Student: The target is propionate 3-nitronate monooxygenase from Alphaproteobacteria.

Target sequence: MIDFGRCHLKPRLLDVLGADKPILSAPMAGAAGPDLVAAVCNSGGYGVIPLWGRPADQVISGINELRALTDGNFSVNLNLSFPYTEQLEACIENGVHGVSLFWGMEPAAIARAKAGGLVVLASVGCAEEARIAADAGADVIVAQG

Starting minibinder: SPRLVEIVVTIRPDGSVEPSSSDPDVEVTVDSNYETFVILEIRRRDKAGNESTLFVILGKSASPEDTEYKLQLLNN

The two are predicted to dock like this:
Amino acid sequence: MIDFGRCHLKPRLLDVLGADKPILSAPMAGAAGPDLVAAVCNSGGYGVIPLWGRPADQVISGINELRALTDGNFSVNLNLSFPYTEQLEACIENGVHGVSLFWGMEPAAIARAKAGGLVVLASVGCAEEARIAADAGADVIVAQG
Amino acid sequence: SPRLVEIVVTIRPDGSVEPSSSDPDVEVTVDSNYETFVILEIRRRDKAGNESTLFVILGKSASPEDTEYKLQLLNN
């Protein structure tokens, strides 16, 4: 038996996210604008801003708008069923805390984001996708019932 | 060689969460348990003694029956 000896007074996931509260906006963040995401961050939660489907310059503008509203950590939500490479590179170049990847399984995107120093949250639809995402280096797996 | 690890997580209608792992070197614990989701911490220890950590967020649905998630991982 492996004993990892943990005290659960504060969730360890919050340390990975750099957040104070277990407020994750994944279901609501799909429609959230910068004001709502900033409010989450300013409350000590972890913001996720949906910038998928936008050209890279609009992703950069969205990041900058959010940074004007908060000093907190946030991830950019990217849809993997759309072309994402330029958007992902923009996130890496602009040093966002993380990316939240959904609607697809692209282990190369996970690996690239990790190589760029980002925290990676990966949404998965089945057990095999969880394995693929974990093997590629995802920090957080998100599965919905 | 790597081994396939199956993790089964049962979420009961009262919101309680029971994780299980097919590999004693892969431990799954409840990091935090909220009304609408649960955060699990999965720690893997390989044969060389290296440790790695993965977090999993599972949504909860309003269901009169148990909800079961199956996840797969590799452990070296």

Tutor: Every structure and outcome here is a computed prediction, with no experiment to confirm it.

Student: What does the first trial, L54E on the binder, do?

Tutor: Predicted binding is much weaker, so the starting design stays. L54 rests against the target's I141, and with glutamate no reliable pose emerges. A charge probably suits this hydrophobic contact poorly.

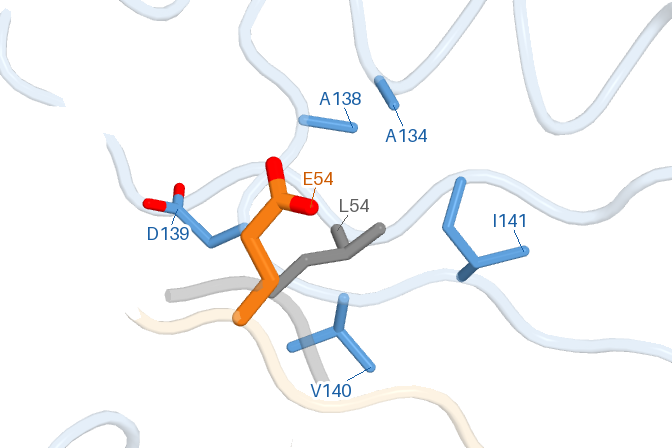
L54E is overlaid on the earlier pose, with the old side chain gray, the new one orange and target residues, including I141, blue. In every panel, a dashed line is a polar contact in that particular model; the text counts only contacts that most of the models share.

Student: What about D31E?

Tutor: It is predicted to stabilize the complex and becomes the running best. D31 touches the target's P11 and hydrogen bonds to the R12 backbone. Glutamate, one carbon longer, lies against R12 and bonds to the L13 backbone, so the extra reach may help.

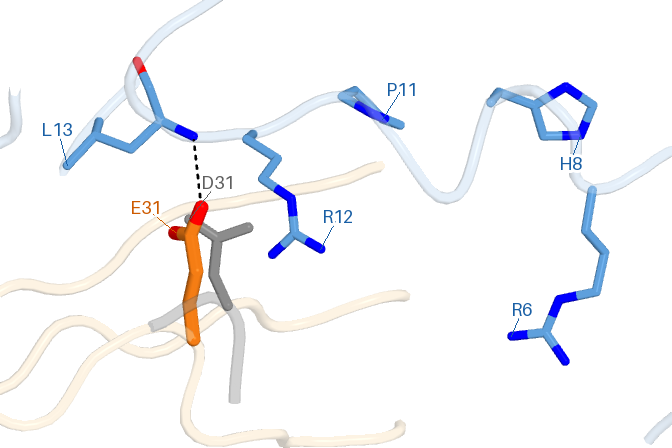
D31E is shown with target residues P11, R12 and L13.

Student: With E31 in place, how does Q72L fare?

Tutor: It is predicted to destabilize the complex greatly and is dropped. Q72 touches the target's A127 and forms backbone hydrogen bonds with A127 and R131. Leucine leaves the binder's placement uncertain. It could make those backbone bonds too, so the polar side chain may matter.

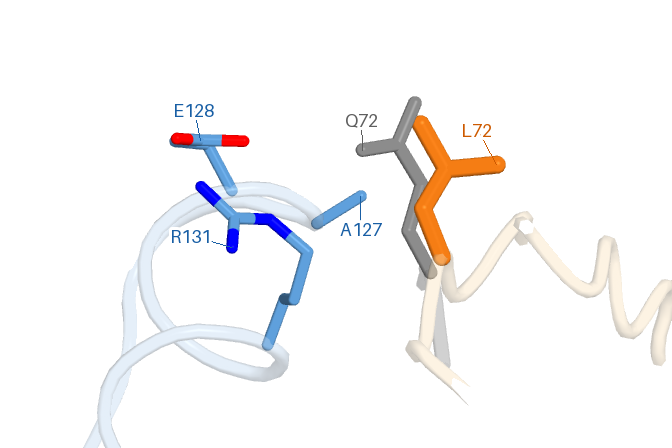
Q72L appears beside target residues A127, E128 and R131.

Student: And I57M, in the binder's fifth strand?

Tutor: Predicted binding weakens, so isoleucine stays. Methionine keeps the backbone bonds to the target's I141 and A143 and the packing against L13 and V140, but loses V142. A branched side chain may fit this hydrophobic patch better than a flexible one.

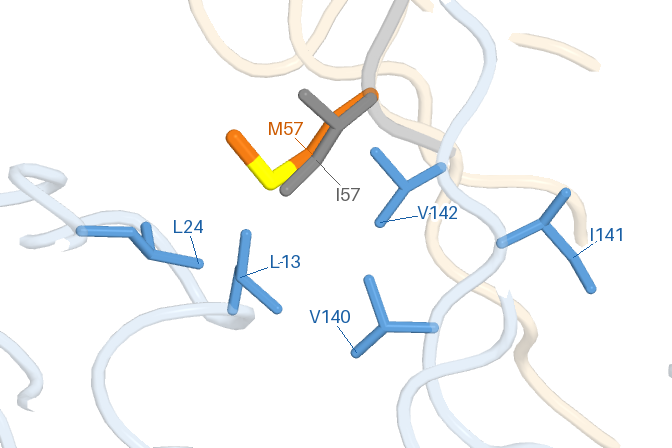
I57M is drawn among target residues L13, V140 and V142.

Student: What happens with L71M, in the sixth strand?

Tutor: Predicted binding is essentially unchanged, and the swap is not kept. Methionine adds the target's A127 to leucine's contact with A130. The binder's L58 and G59 gain contacts while its Y69 and Q72 lose hydrogen bonds, perhaps an even trade.

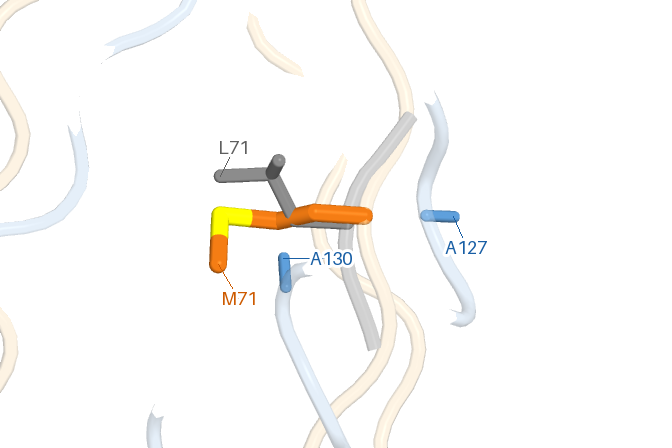
L71M is shown near target residues A127 and A130.

Student: What does an aromatic ring do in L73F?

Tutor: The swap is predicted to destabilize the complex, so it is set aside. L73 only grazes the target's A130, R131 and A134. Phenylalanine presses against R131, but the binder's Q72 loses its backbone bond to A127, suggesting that the ring nudges the strand.

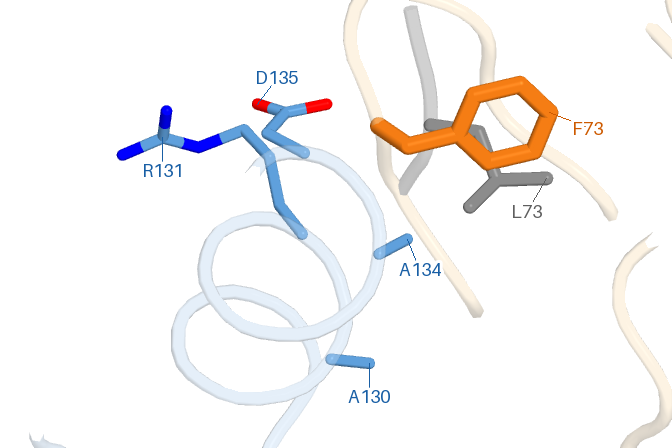
L73F appears with target residues A130, R131 and A134.

Student: Back at position 54, what about L54I?

Tutor: Predicted binding holds about level, and leucine remains. Isoleucine preserves the contact with the target's I141 and adds A134. Set beside L54E, this suggests that hydrophobic character matters more here than exact shape.

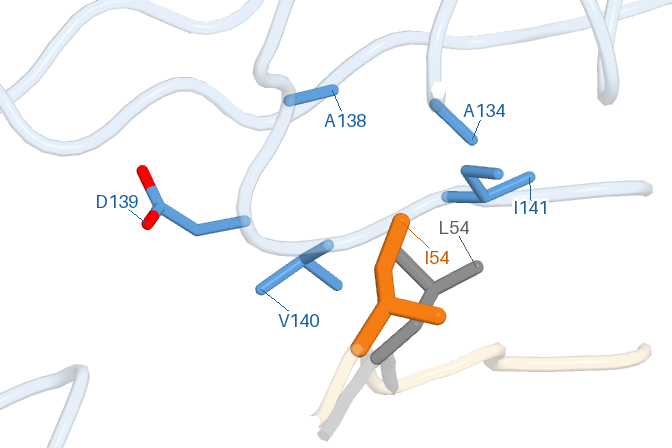
L54I is drawn with target residues A134 and I141.

Student: How does L74D turn out?

Tutor: Predicted binding is much stronger, and D74 joins E31 in the running best. Leucine lies against the target's R131 and D135, both charged helix residues. Aspartate keeps those contacts and forms a salt bridge with R131, which apparently outweighs repulsion from D135.

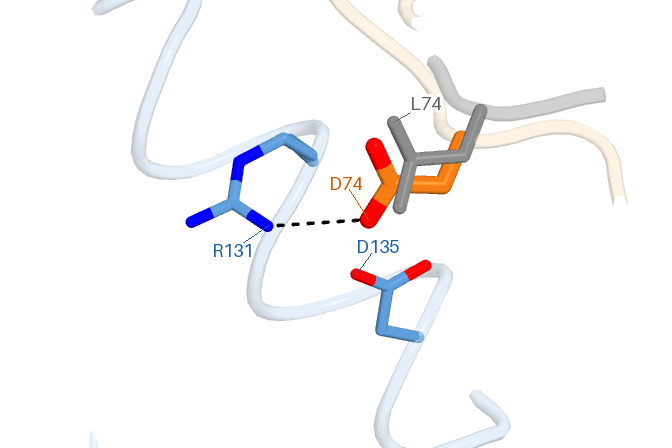
L74D is shown beside target residues R131 and D135.

Student: And P24E, in a binder loop?

Tutor: It makes little difference to predicted binding and is not carried forward. Neither proline nor glutamate has lasting contact with the target, which fits that result.

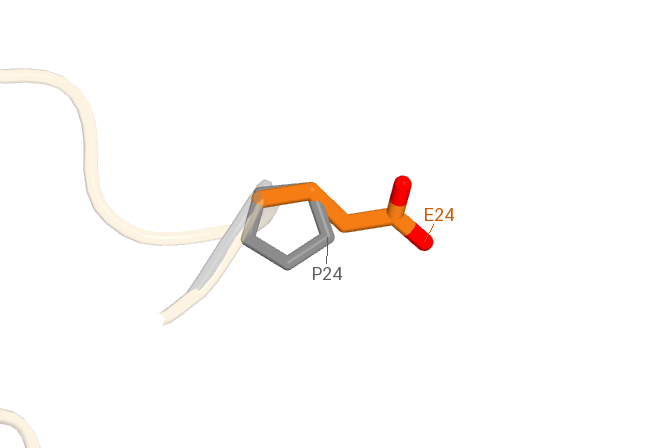
P24E is shown with no target residue close enough to draw.

Student: What about the charge reversal E27R?

Tutor: It is predicted to stabilize the complex and enters the running best. Neither residue touches the target consistently. Elsewhere, the binder's L58 gains a contact with the target's A143 as Y69 loses one, and its G59 gains a backbone bond to the target's G145. The effect may be indirect, but the contacts do not show how.

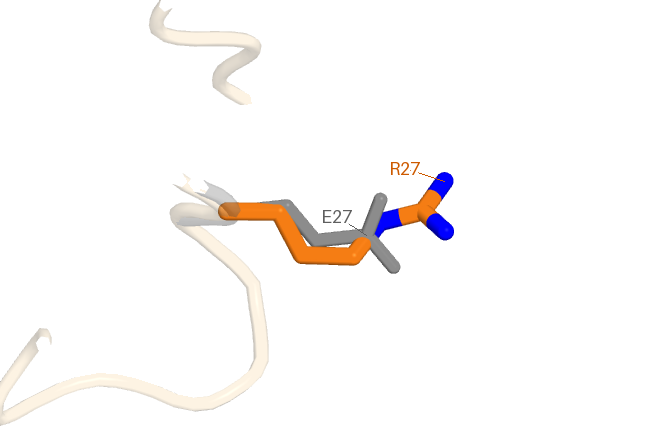
E27R is shown with the old binder overlaid on the new pose and no target residue nearby.

Student: What does S32E do?

Tutor: Predicted binding stays much the same, so serine is retained. S32 only brushes the target's P11, and glutamate gives up that marginal contact at no apparent cost.

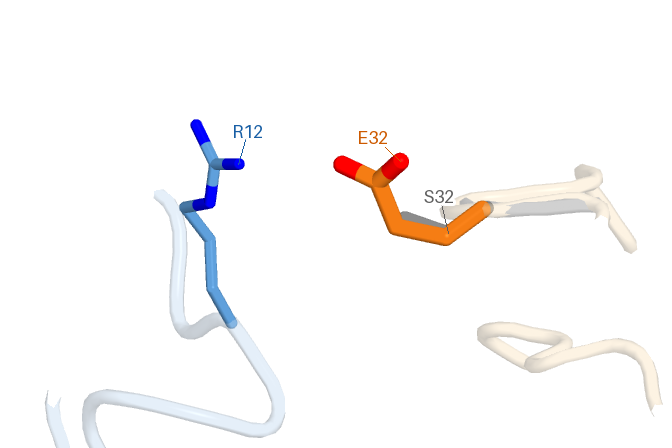
S32E appears near target residue R12, with the old binder overlaid on the new pose.

Student: And the loop swap S61P?

Tutor: Predicted binding is far weaker, and the swap is rejected. S61 hydrogen bonds to the backbone of the target's G145, whereas proline has no hydroxyl or amide hydrogen to donate. The binder's G59 also loses its bond to G145, and its L58 leaves the target's A143. Proline may distort this stretch, and a new bond from the binder's Y69 to G145 does not compensate.

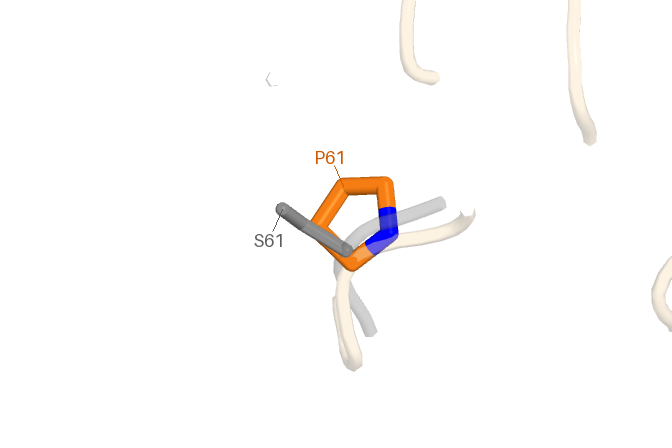
S61P is drawn with the old binder laid onto the new pose and no target residue in range.

Student: How does L73I compare with the running best?

Tutor: Its predicted binding is weaker, so leucine stays. Isoleucine still skims the target's R131 and A134, but not A130. The binder's Y69 gains contacts, while L58 loses its packing and G59 its bond to the target's G145. As with phenylalanine, the cost may lie in shifting other residues.

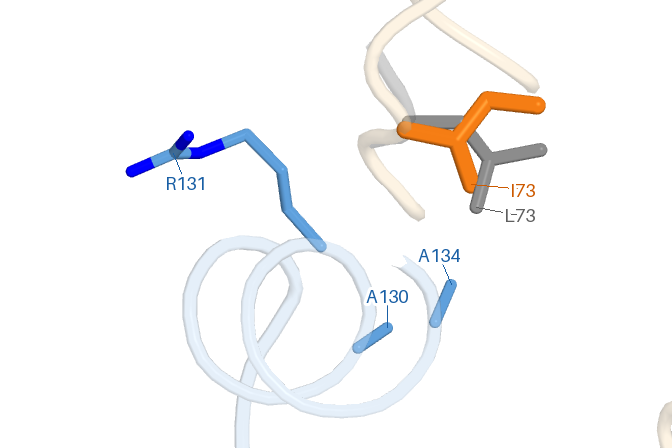
L73I is shown with target residues A130, R131 and A134.

Student: What about S16L, in the second strand?

Tutor: It is predicted to destabilize the complex severely and is discarded. Neither serine nor leucine makes a steady contact with the target, so the contacts leave this unexplained.

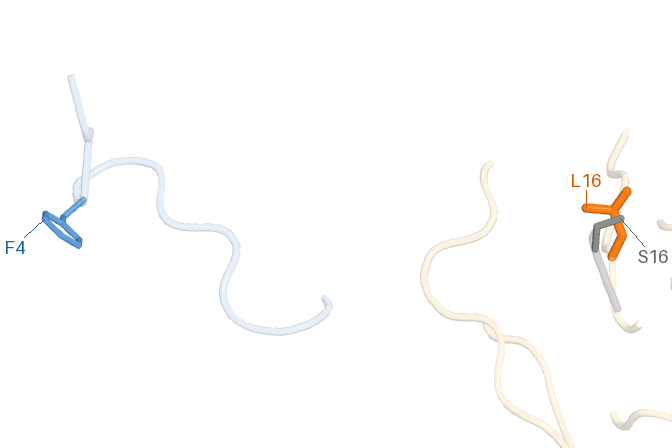
S16L appears with target residue F4.

Student: What comes of trimming a side chain with E41A?

Tutor: Predicted binding becomes weaker, so glutamate is kept. Alanine removes the salt bridge to the target's R12, the likely cause, although the binder's R43 picks up a hydrogen bond to the backbone of the target's P11.

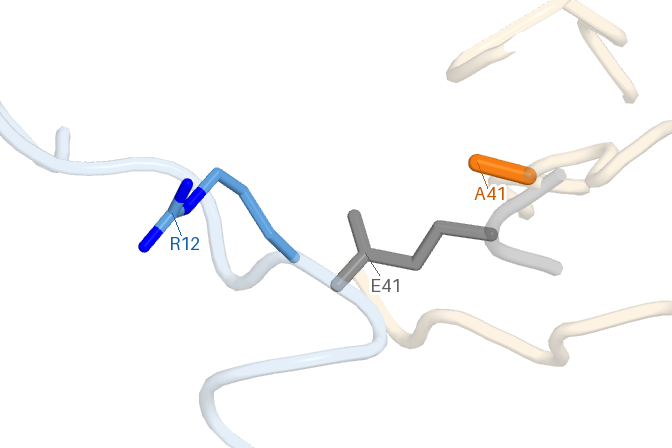
E41A is drawn beside target residue R12.

Student: And L71Y?

Tutor: This trial gives much weaker predicted binding, and leucine remains. Tyrosine sits against the target's A127 and A130, which leucine only grazes, but the binder's Q72 loses its packing on A127 and R131 and its backbone bond to R131. Methionine loses that bond too without a net penalty, so the ring's bulk and the lost packing are likelier causes.

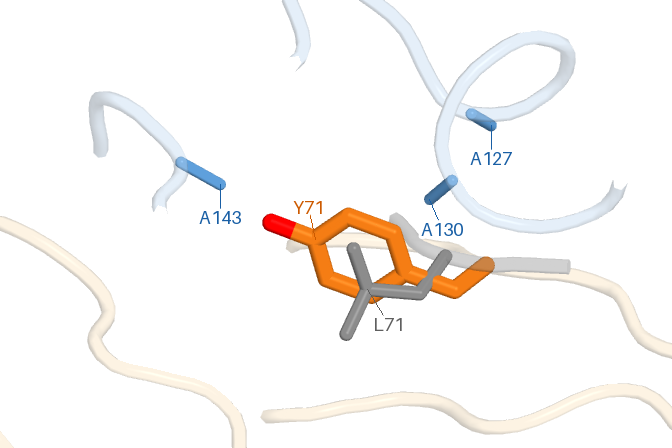
L71Y is shown among target residues A127, A130 and A143.

Student: What if position 74 reverts, with D74L?

Tutor: That is predicted to destabilize the complex greatly, so D74 stays. Leucine still touches the target's R131 but cannot form the salt bridge, and the binder's G59 loses its bond to the target's G145. Both directions of this swap point to the charge pair.

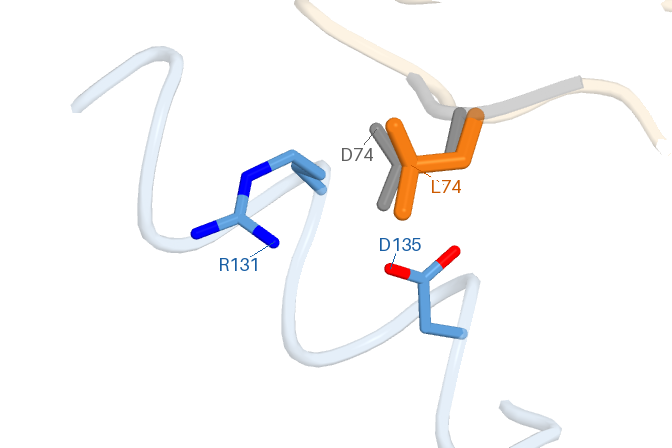
D74L appears with target residues R131 and D135.

Student: How does I57T fare?

Tutor: Predicted binding is far weaker, and the swap is dropped. Threonine keeps the backbone bonds to the target's I141 and A143 but loses the packing on L13 and V140, while the binder's L58 and G59 also lose contacts. Methionine retains that packing and costs less, suggesting that this site needs hydrophobic bulk as well as branching.

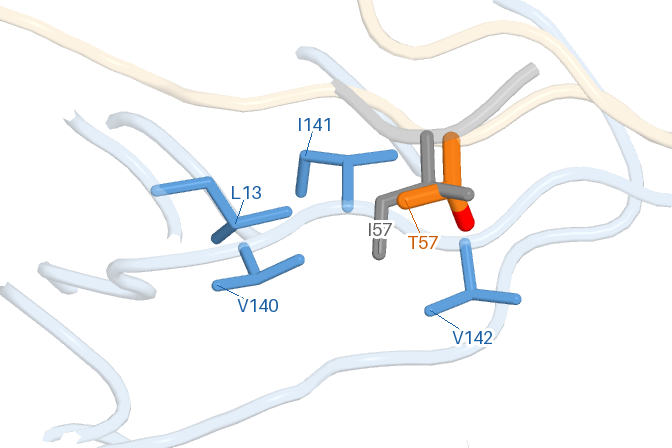
I57T is drawn with target residues L13, V140, I141 and V142.

Student: And next door, V56L?

Tutor: It is predicted to destabilize the complex sharply, so valine stays. Both residues touch the target's I141. The binder's I57 and Y69 gain contacts, while its G59 and Q72 lose some. Valine's compact, strand-favoring shape may keep the strand aligned, though the contacts do not settle it.

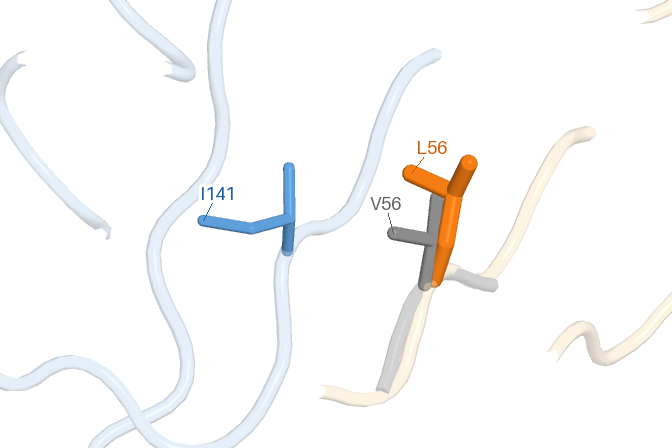
V56L is shown beside target residue I141.

Student: Which design is best overall?

Tutor: The one carrying E27R, D31E and L74D, whose predicted binding is much stronger than the starting design's, with a confidently modelled interface.

Final sequence: SPRLVEIVVTIRPDGSVEPSSSDPDVRVTVESNYETFVILEIRRRDKAGNESTLFVILGKSASPEDTEYKLQLDNN

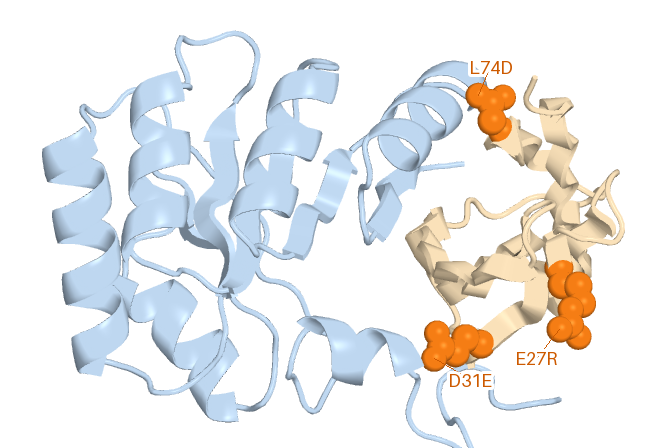
The whole complex shows the target in pale blue, the binder in pale orange and the side chains from E27R, D31E and L74D as orange spheres.

Student: So what does this target want from a binder?

Tutor: The predictions favor a binder strand that pairs, through the backbones of F55, I57 and G59, with the target's stretch from D139 to G145. Its packing side chains should be hydrophobic: leucine or isoleucine at 54 and valine at 56 against the target's I141, with F55 and I57 against its L13.

Around that core, they favor polar partners. The binder's E31 reaches the backbone of the target's R12 and L13, and its S61 reaches that of G145. Its E41 and D74 pair with the target's R12 and R131, while its Q72 lies along the helix bearing R131. The binder's R27 and S16 are also preferred, for unclear reasons.

They disfavor glutamate at binder position 54, leucine at 56 or 72, threonine or methionine at 57, proline at 61, aromatic rings at 71 or 73, isoleucine at 73, and the loss of either salt bridge.